Client: The target is the dinitrogenase iron-molybdenum cofactor protein from Candidatus Bathyarchaeota archaeon.
Target sequence: MPSNFCLILHAQSHGRDTLNRKKFRIAVATNEKKELEDNVSEVFGRANTFTIVQIEDGEIQGVKLIENPAATYIHGAGPIVVKELVDLKIDLIIAPQFGPGASTILEQHGVTMIKAEAGTKVREAIQDALTHVHNRS
Starting nanobody, with residues numbered sequentially along the chain: EVQLVESGGGLVQPGGSLRLSCTASGMDISLRRAGWYRQAPGNQRELAATINLFGSPKYADSVKGRFTISRDKNTVYLQMNSLKPEDTAVYYCHLGPLYRLGPSPEYWGQGTQVTVSS

Computed backbone of the complex, before any changes:
């Protein structure tokens, strides 16, 4: 059995069930170290930082910054970032775009991908992403 | 300076409806838990409704089915239907801390009076 089939079955509860988990983690591809006042990066795999927002019981617990070790790679940054996000148990990732390989792997691990325009304030990008996921209709 | 401004209170007959609004000035209120608390004369302030950053509401048992909390980008609303005399109170808008386990402040409005009387 291909591992993708098992991962798909395991990760089918994205969306409503994911948002209702006691813990919920959002990653945003960002430019600097300004936390919620930062801006969405122009790229995903070579973003300078990822801003991680931990939510519990519908409240923000805290924000963590990760400097992206692949930010300066000529190539191969995408797989490194995807592995890191999966290892961090990210539920939702916000970036301006996702390559097809990254999209496939992130989806297979139950990570919700939301596009946000580069330069958007992190605070606004998170609010918009949560509103869209919560109000699926 | 951060200020929460409530509006929509007033005098209403039993069975009537009111809609409260709370707008913040001087800050972005997104990503905070928001709520409405109420205080009747001689009582402690009590929760009426909250809404978390996902948009999921919670209600006190005494108002379930009659009150609906909602929010948009900069405003928190409380639709109050089928009002009863025991709903008479000062209603306070509340914004919880941005970070639950940090020095982030919470904010309270000055209150708006709701009176349900014949």
Every structure and every binding effect discussed here is a computer prediction, not a laboratory measurement. First, L31S+Y99W. In the binder's CDR1, L31 packs against the target's I60, R123, I126 and Q127; in CDR3, Y99 packs against the target's L36, I60 and V63. Summarise the binding consequence of this variant.

Consultant: Reduced binding is predicted, so the starting design remains the current lead. The model can't place S31 or W99 reliably, so their new contacts can't be read. A plausible reason is that serine is too small and polar to replace leucine's greasy packing, though the pair doesn't show which substitution matters more.

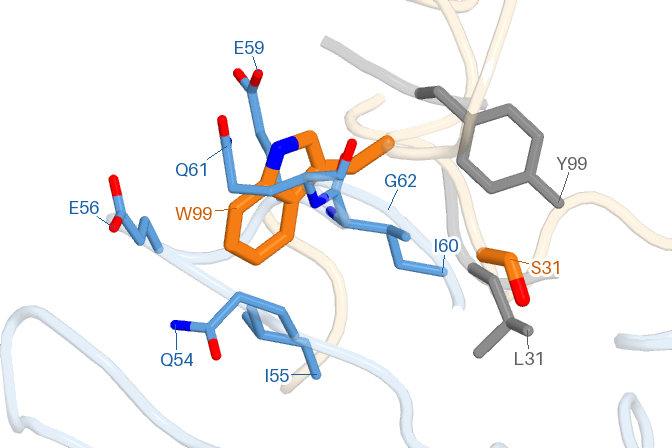
L31S and Y99W laid onto the earlier design's pose, with old side chains gray, new ones orange and target residues including I60, E59 and Q61 in blue. The close-ups each come from a single predicted structure, whose polar contacts are dashed; the description keeps to bonds found in a majority of the models.

Client: Next, Y99S+R100S, both in CDR3. Y99 has the packing just described. R100 forms salt bridges with the target's E56 and D57, hydrogen-bonds to Q61 and packs on it, and shares a backbone-to-backbone hydrogen bond with I60. Is this a neutral change as far as binding goes?

Consultant: No, it's predicted to be detrimental, and the lead is unchanged. Neither serine has a dependable modelled position. Serine has neither tyrosine's aromatic ring nor arginine's positive charge, so lost packing and lost charge pairing are both likely contributors. The variant can't separate them.

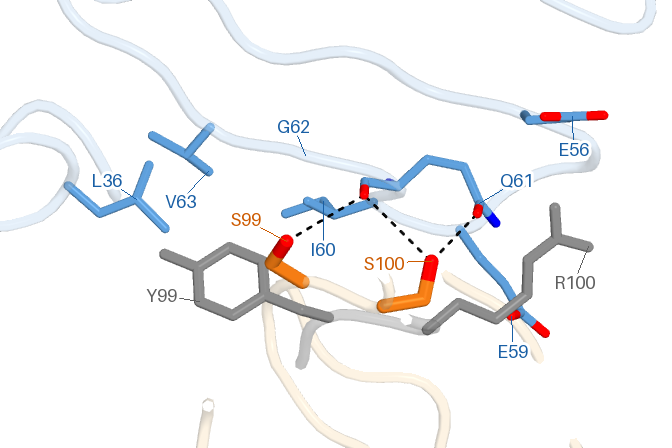
Y99S and R100S, with target residues L36, E56, E59, I60, Q61, G62 and V63.

Client: Now I29F+S30I in CDR1. I29 has no steady contact with the target, and S30 only grazes R123 and Q127. Does this variant retain less affinity for the target than the current lead?

Consultant: No, it is predicted to hold more, and it becomes the current lead. I30 now packs on the target's R123, E124 and Q127, while F29 still has no steady contact. Elsewhere, the binder's L53 gains packing on L130, and D28 loses its packing on R123. Isoleucine probably helps by offering more nonpolar surface than serine, but F29's share is unknown.

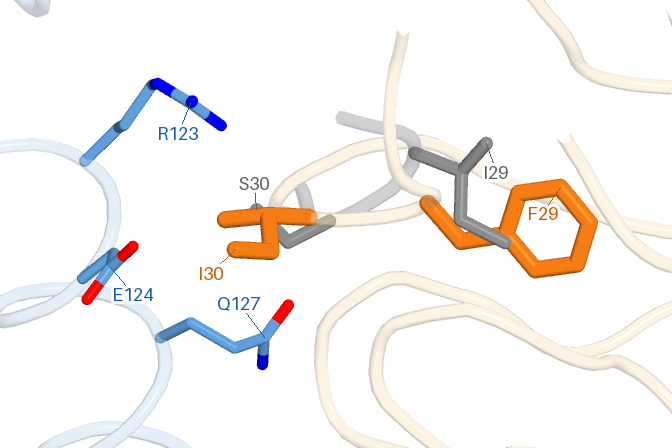
S30I and I29F beside target residues R123, E124 and Q127.

Client: Staying in CDR1, take D28W+R33H. In the current lead, D28 forms a salt bridge with the target's R123. R33 forms one with E59, packs on that residue, and hydrogen-bonds to the backbone of D57. Identify the impact on binding strength.

Consultant: Predicted binding strength decreases by a large margin, so neither substitution is kept. The model offers no trustworthy position for W28 or H33. The likely reason is lost charge pairing: tryptophan is uncharged, and histidine is a much less dependable positive charge than arginine. How the loss divides between the two sites is unclear.

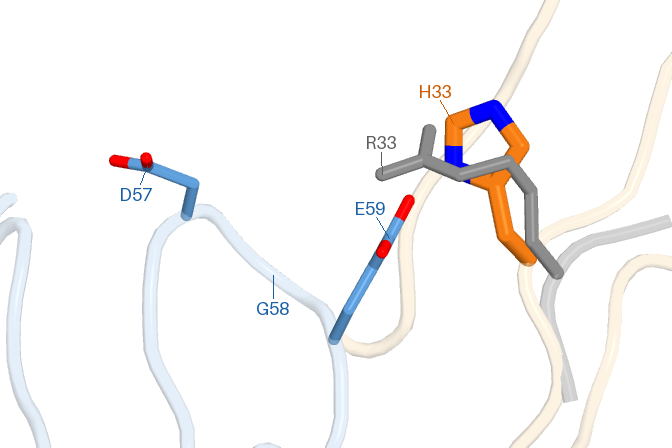
R33H, with target residues D57, G58 and E59.

Client: What about L31V+L98E? L31 now packs on the target's L36, I60, R123, I126 and Q127, and its backbone hydrogen-bonds to Q127. L98, in CDR3, packs on L36. Would this hurt how the binder sticks to the target?

Consultant: Yes, it's predicted to hurt badly, and the lead stands. Contacts for V31 and E98 can't be read with any confidence. Glutamate puts a charge where leucine had met the greasy L36, which is a likely problem. Valine is also smaller than leucine, so the blame can't be assigned to one site.

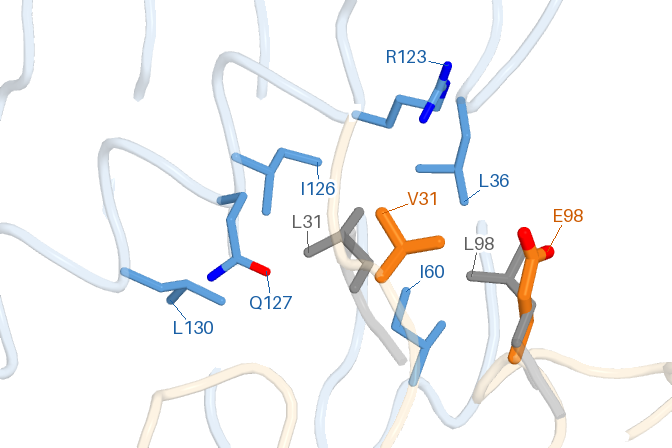
L31V and L98E laid onto the earlier design's pose, near target residues L36, I60, R123, I126, Q127 and L130.

Client: Consider N52S+F54W in CDR2. N52 hydrogen-bonds to the target's N20 and packs on G58. F54 packs on F24, I55, G58 and L130, and its backbone hydrogen-bonds to H134. Does the variant raise, lower or preserve binding?

Consultant: It is predicted to lower it greatly, so the current lead still has N52 and F54. The modelled positions of S52 and W54 are too uncertain to interpret. Tryptophan is bulkier than phenylalanine and may not fit the same space, but the shorter serine could also contribute.

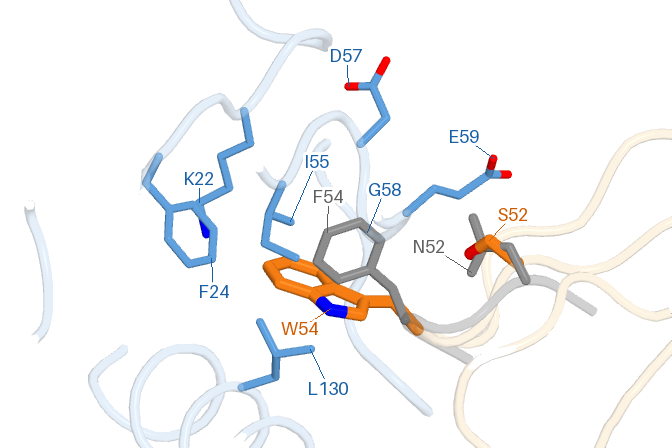
F54W and N52S, with target residues including F24, I55, D57, G58 and L130.

Client: Now a single substitution, I30A. In the lead, I30 packs on the target's R123, E124 and Q127. Summarise the binding consequence.

Consultant: Reduced binding is predicted, and I30 stays. A30 still packs on R123, and its backbone hydrogen-bonds to that residue, but the contacts with E124 and Q127 are gone. L53 also loses its packing on L130, and the binder's R32 now sits near R123, placing two positive charges close together. Alanine's smaller side chain probably covers too little of the target. Since nothing else changes, this supports a real role for isoleucine at position 30.

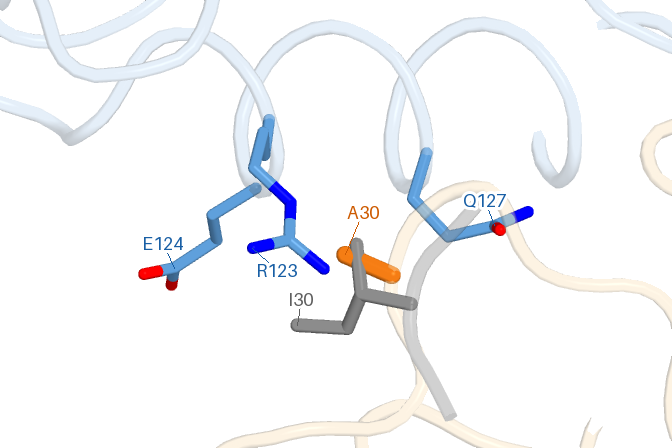
I30A, with target residues R123, E124 and Q127.

Client: L31Y, also on its own. L31 packs on L36, I60, R123, I126 and Q127 of the target, with a backbone hydrogen bond to Q127. Is that a neutral change for binding?

Consultant: No, it's predicted to be strongly detrimental, and L31 is retained. Y31 has no reliable modelled placement. Tyrosine is larger than leucine and carries a polar hydroxyl, so it may not suit the space leucine fills. Here the predicted loss belongs to position 31 alone.

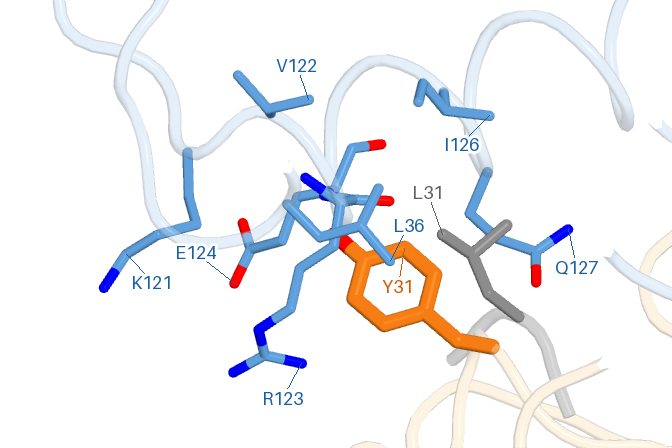
L31Y laid onto the earlier design's pose, with target residues including L36, R123, E124, I126 and Q127.

Client: Then F54Q+L98Y. F54 packs on F24, I55, G58 and L130, and its backbone bonds to H134. L98 packs on L36. Does this variant retain less affinity than the current lead?

Consultant: No, it's predicted to hold more, and it becomes the new lead. Q54's side chain hydrogen-bonds to the backbone of the target's L19. The residue still packs on G58 and L130 and keeps its backbone bond to H134. Y98 packs on L36 and R123 and hydrogen-bonds to E37 and R123. N52 gains a hydrogen bond to the backbone of D57. There are costs: L53 loses I55, and R100 loses both its salt bridge with D57 and its backbone bond with I60. The new polar contacts probably outweigh those losses, but the pair doesn't reveal each substitution's share.

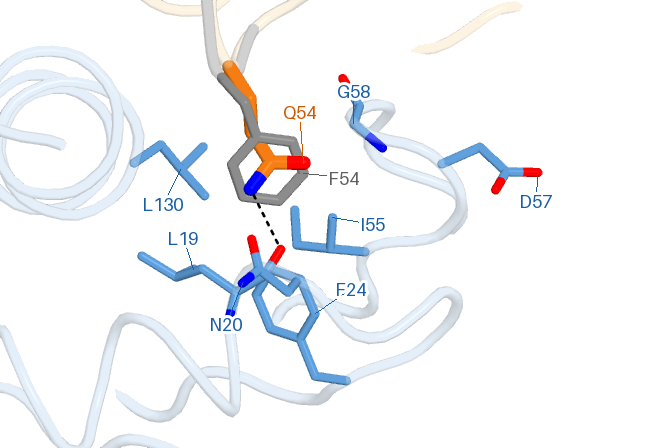
F54Q, with target residues L19, N20, F24, I55, D57, G58 and L130.

Client: L31E+Y98R puts a charge at each site. L31 packs on I60, R123, I126 and Q127, with its backbone bond to Q127. Y98 has the L36, R123 and E37 contacts you just described. Identify the impact on binding strength.

Consultant: Predicted binding strength falls sharply, and the lead is unchanged. Neither new side chain is placed confidently. A charged glutamate is a poor substitute for leucine beside the nonpolar I60 and I126, which is a likely part of the problem. The effect of R98 can't be separated from it.

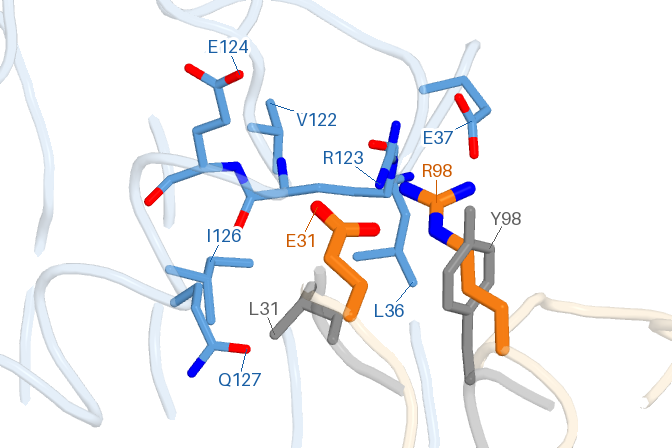
L31E and Y98R laid onto the earlier design's pose, with target residues including L36, E37, R123, I126 and Q127.

Client: Back in CDR2, G55L+S56K. G55 has no steady contact with the target, and S56 makes only slight contact with H134. Would this hurt how the binder sticks to the target?

Consultant: No, it should help, according to the predictions, and both substitutions enter the current lead. L55 now packs on the target's T131, while K56 has no steady contact. Leucine supplies a side chain where glycine had none, which may explain the gain. Whether K56 helps, hurts or does nothing remains open.

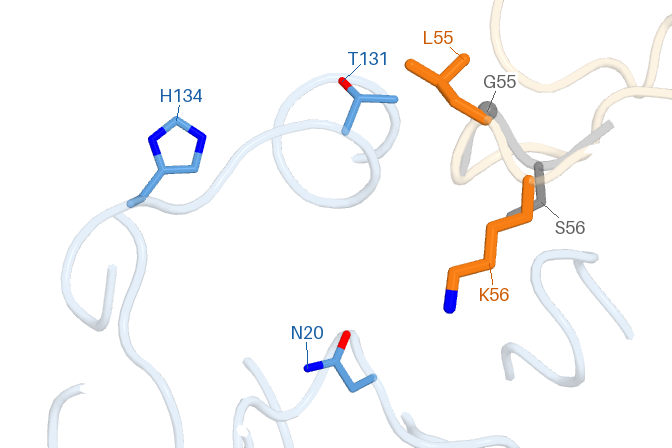
G55L and S56K, with target residues N20, T131 and H134.

Client: Consider Q54R+Y98R. Q54 hydrogen-bonds to the backbone of L19 and packs on F24, G58 and L130. Y98 packs on L36 and R123 and hydrogen-bonds to R123. Does the variant raise, lower or preserve binding?

Consultant: It's predicted to lower it greatly, so Q54 and Y98 remain. R54 hydrogen-bonds to the target's N20 but loses the bond to L19 and the listed packing. R98 still packs on L36, but now lies close to R123. Elsewhere, R100 regains its backbone bond with I60, while N52 loses its bond to D57's backbone. Repulsion between R98 and the target's R123 is a likely factor, though R54 may matter as well.

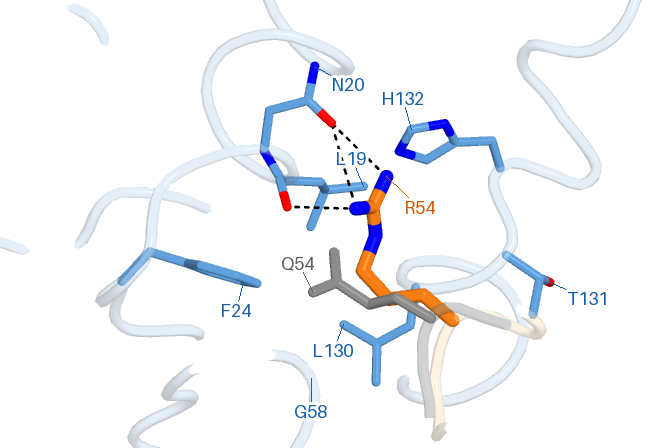
Q54R, with target residues including L19, N20, F24, G58 and L130.

Client: L31T+Y99W next. L31 packs on L36, I60, R123, I126 and Q127 and keeps its backbone bond to Q127. Y99 packs on I60 and V63. Summarise the binding consequence.

Consultant: Much reduced binding is predicted, and the lead holds. T31 and W99 can't be positioned with confidence. Threonine is smaller and more polar than leucine, so weaker greasy packing is a reasonable inference. W99 is again paired with a change at position 31, so its own effect stays hidden.

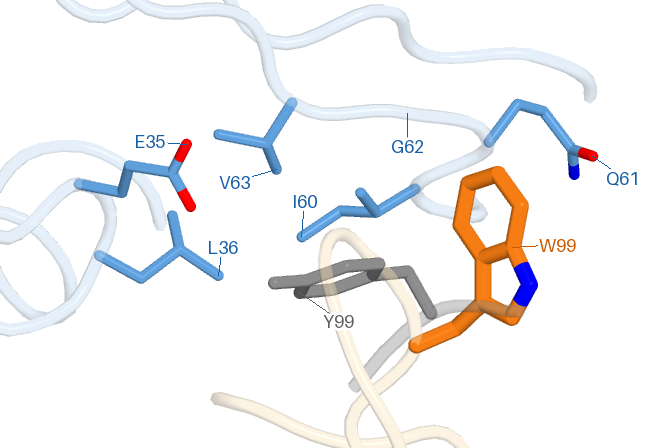
Y99W laid onto the earlier design's pose, with target residues E35, L36, I60, Q61, G62 and V63.

Client: L101N, in CDR3. L101 has no steady contact with the target. Is this a neutral change?

Consultant: No, it's predicted to be beneficial, and N101 joins the current lead. Yet N101 has no steady contact with the target either, so the contacts don't explain the gain.

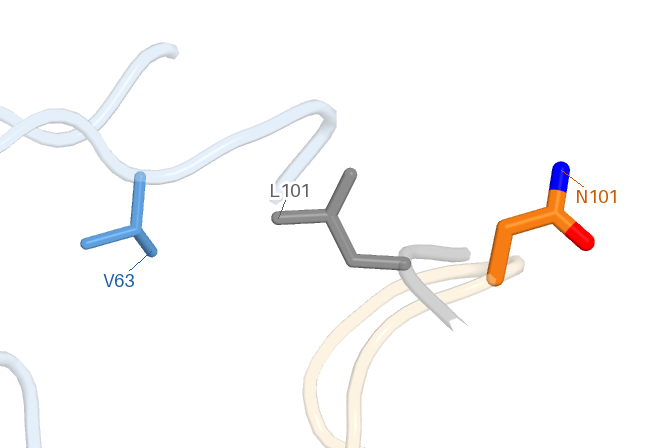
L101N, with target residue V63.

Client: L31A, by itself. L31 packs on R123, I126 and Q127, and its backbone bonds to Q127. Does this variant retain less affinity than the current lead?

Consultant: Yes, far less is predicted to remain, so L31 stays. A31 has no dependable modelled contacts. Alanine is nonpolar like leucine but much smaller, which suggests that greasiness alone isn't enough and the side chain's size matters too.

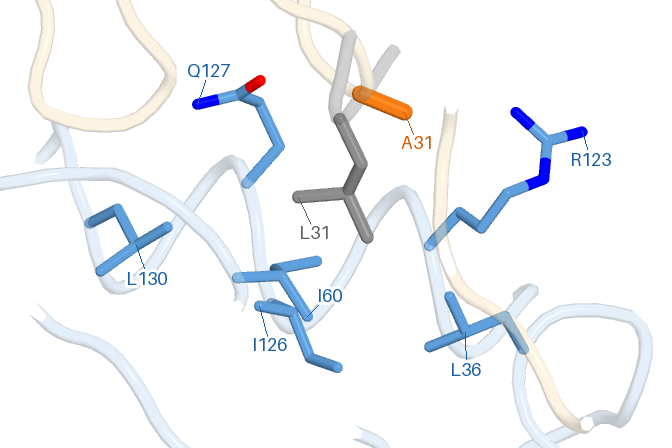
L31A laid onto the earlier design's pose, with target residues L36, I60, R123, I126, Q127 and L130.

Client: And Q54L alone? Q54 hydrogen-bonds to the backbone of L19 and packs on G58 and L130. Identify the impact on binding strength.

Consultant: Predicted binding strength drops by a large margin, and Q54 is kept. L54 still packs on G58 and L130 but has no hydrogen bond to L19. Nearby, N52 loses its bond to D57's backbone, L53 its packing on L130, and L55 its packing on T131. Leucine's side chain can't hydrogen-bond, so the lost polar contact is a likely cause.

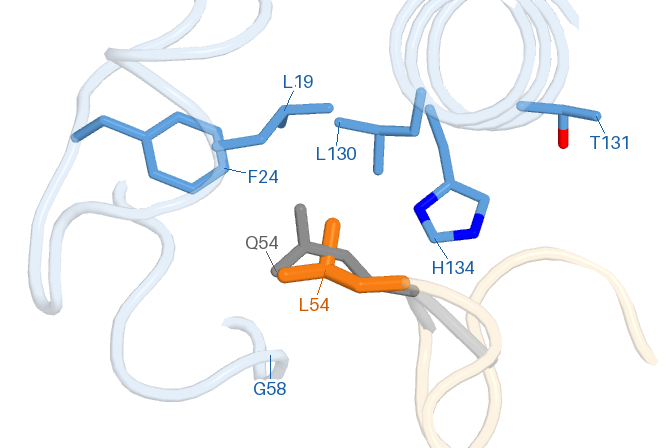
Q54L, with target residues L19, F24, G58, L130, T131 and H134.

Client: Which design is the overall best?

Consultant: The lead that gained N101. It differs from the start by I29F, S30I, F54Q, G55L, S56K, L98Y and L101N, and is predicted to bind far better than the starting design.
Final sequence: EVQLVESGGGLVQPGGSLRLSCTASGMDFILRRAGWYRQAPGNQRELAATINLQLKPKYADSVKGRFTISRDKNTVYLQMNSLKPEDTAVYYCHLGPYYRNGPSPEYWGQGTQVTVSS

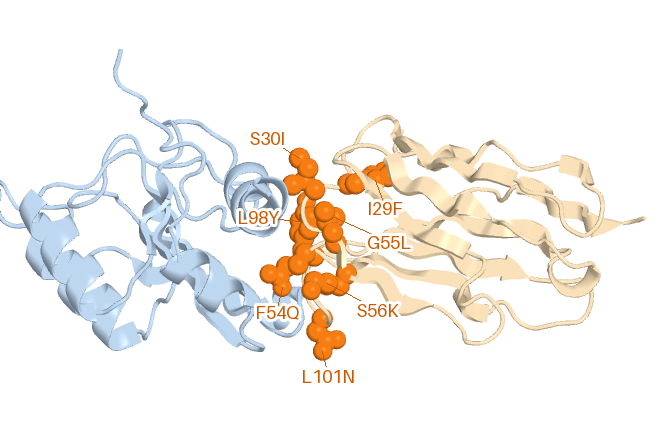
The whole final complex, with the target pale blue, the binder pale orange and the side chains that differ from the start shown as orange spheres.

Client: So what does this target want from a binder?

Consultant: The predictions favor leucine at binder position 31, against the target's R123, I126 and Q127. Alanine and tyrosine each fail there alone, and serine, valine, threonine and glutamate all appear in losing pairs. Position 30 favors a nonpolar side chain with some bulk: isoleucine outperforms alanine.

At position 54, glutamine is favored for its bond to L19's backbone together with packing on G58 and L130. Leucine alone loses badly there, while tryptophan and arginine lose in pairs. Beside it, L55 packing on T131 looks useful, though it arrived with K56. N52 and L53 complete the CDR2 contacts around D57, G58 and L130.

At position 98, tyrosine can both pack on L36 and hydrogen-bond to E37 and R123. Glutamate and arginine there appear only in losing pairs, and arginine risks repulsion from R123. Keeping Y99 against L36, I60 and V63 also looks prudent, although its replacements were never tested alone.

Charges should complement the target: D28 faces R123, and R33 faces E59. Their joint replacement is predicted to be costly, but their separate contributions are unknown. What to avoid, then, is shrinking, enlarging or charging position 31, removing the hydrogen-bonding side chain at 54, and placing positive charge near R123. N101 is worth keeping on the prediction alone, without a contact-based reason.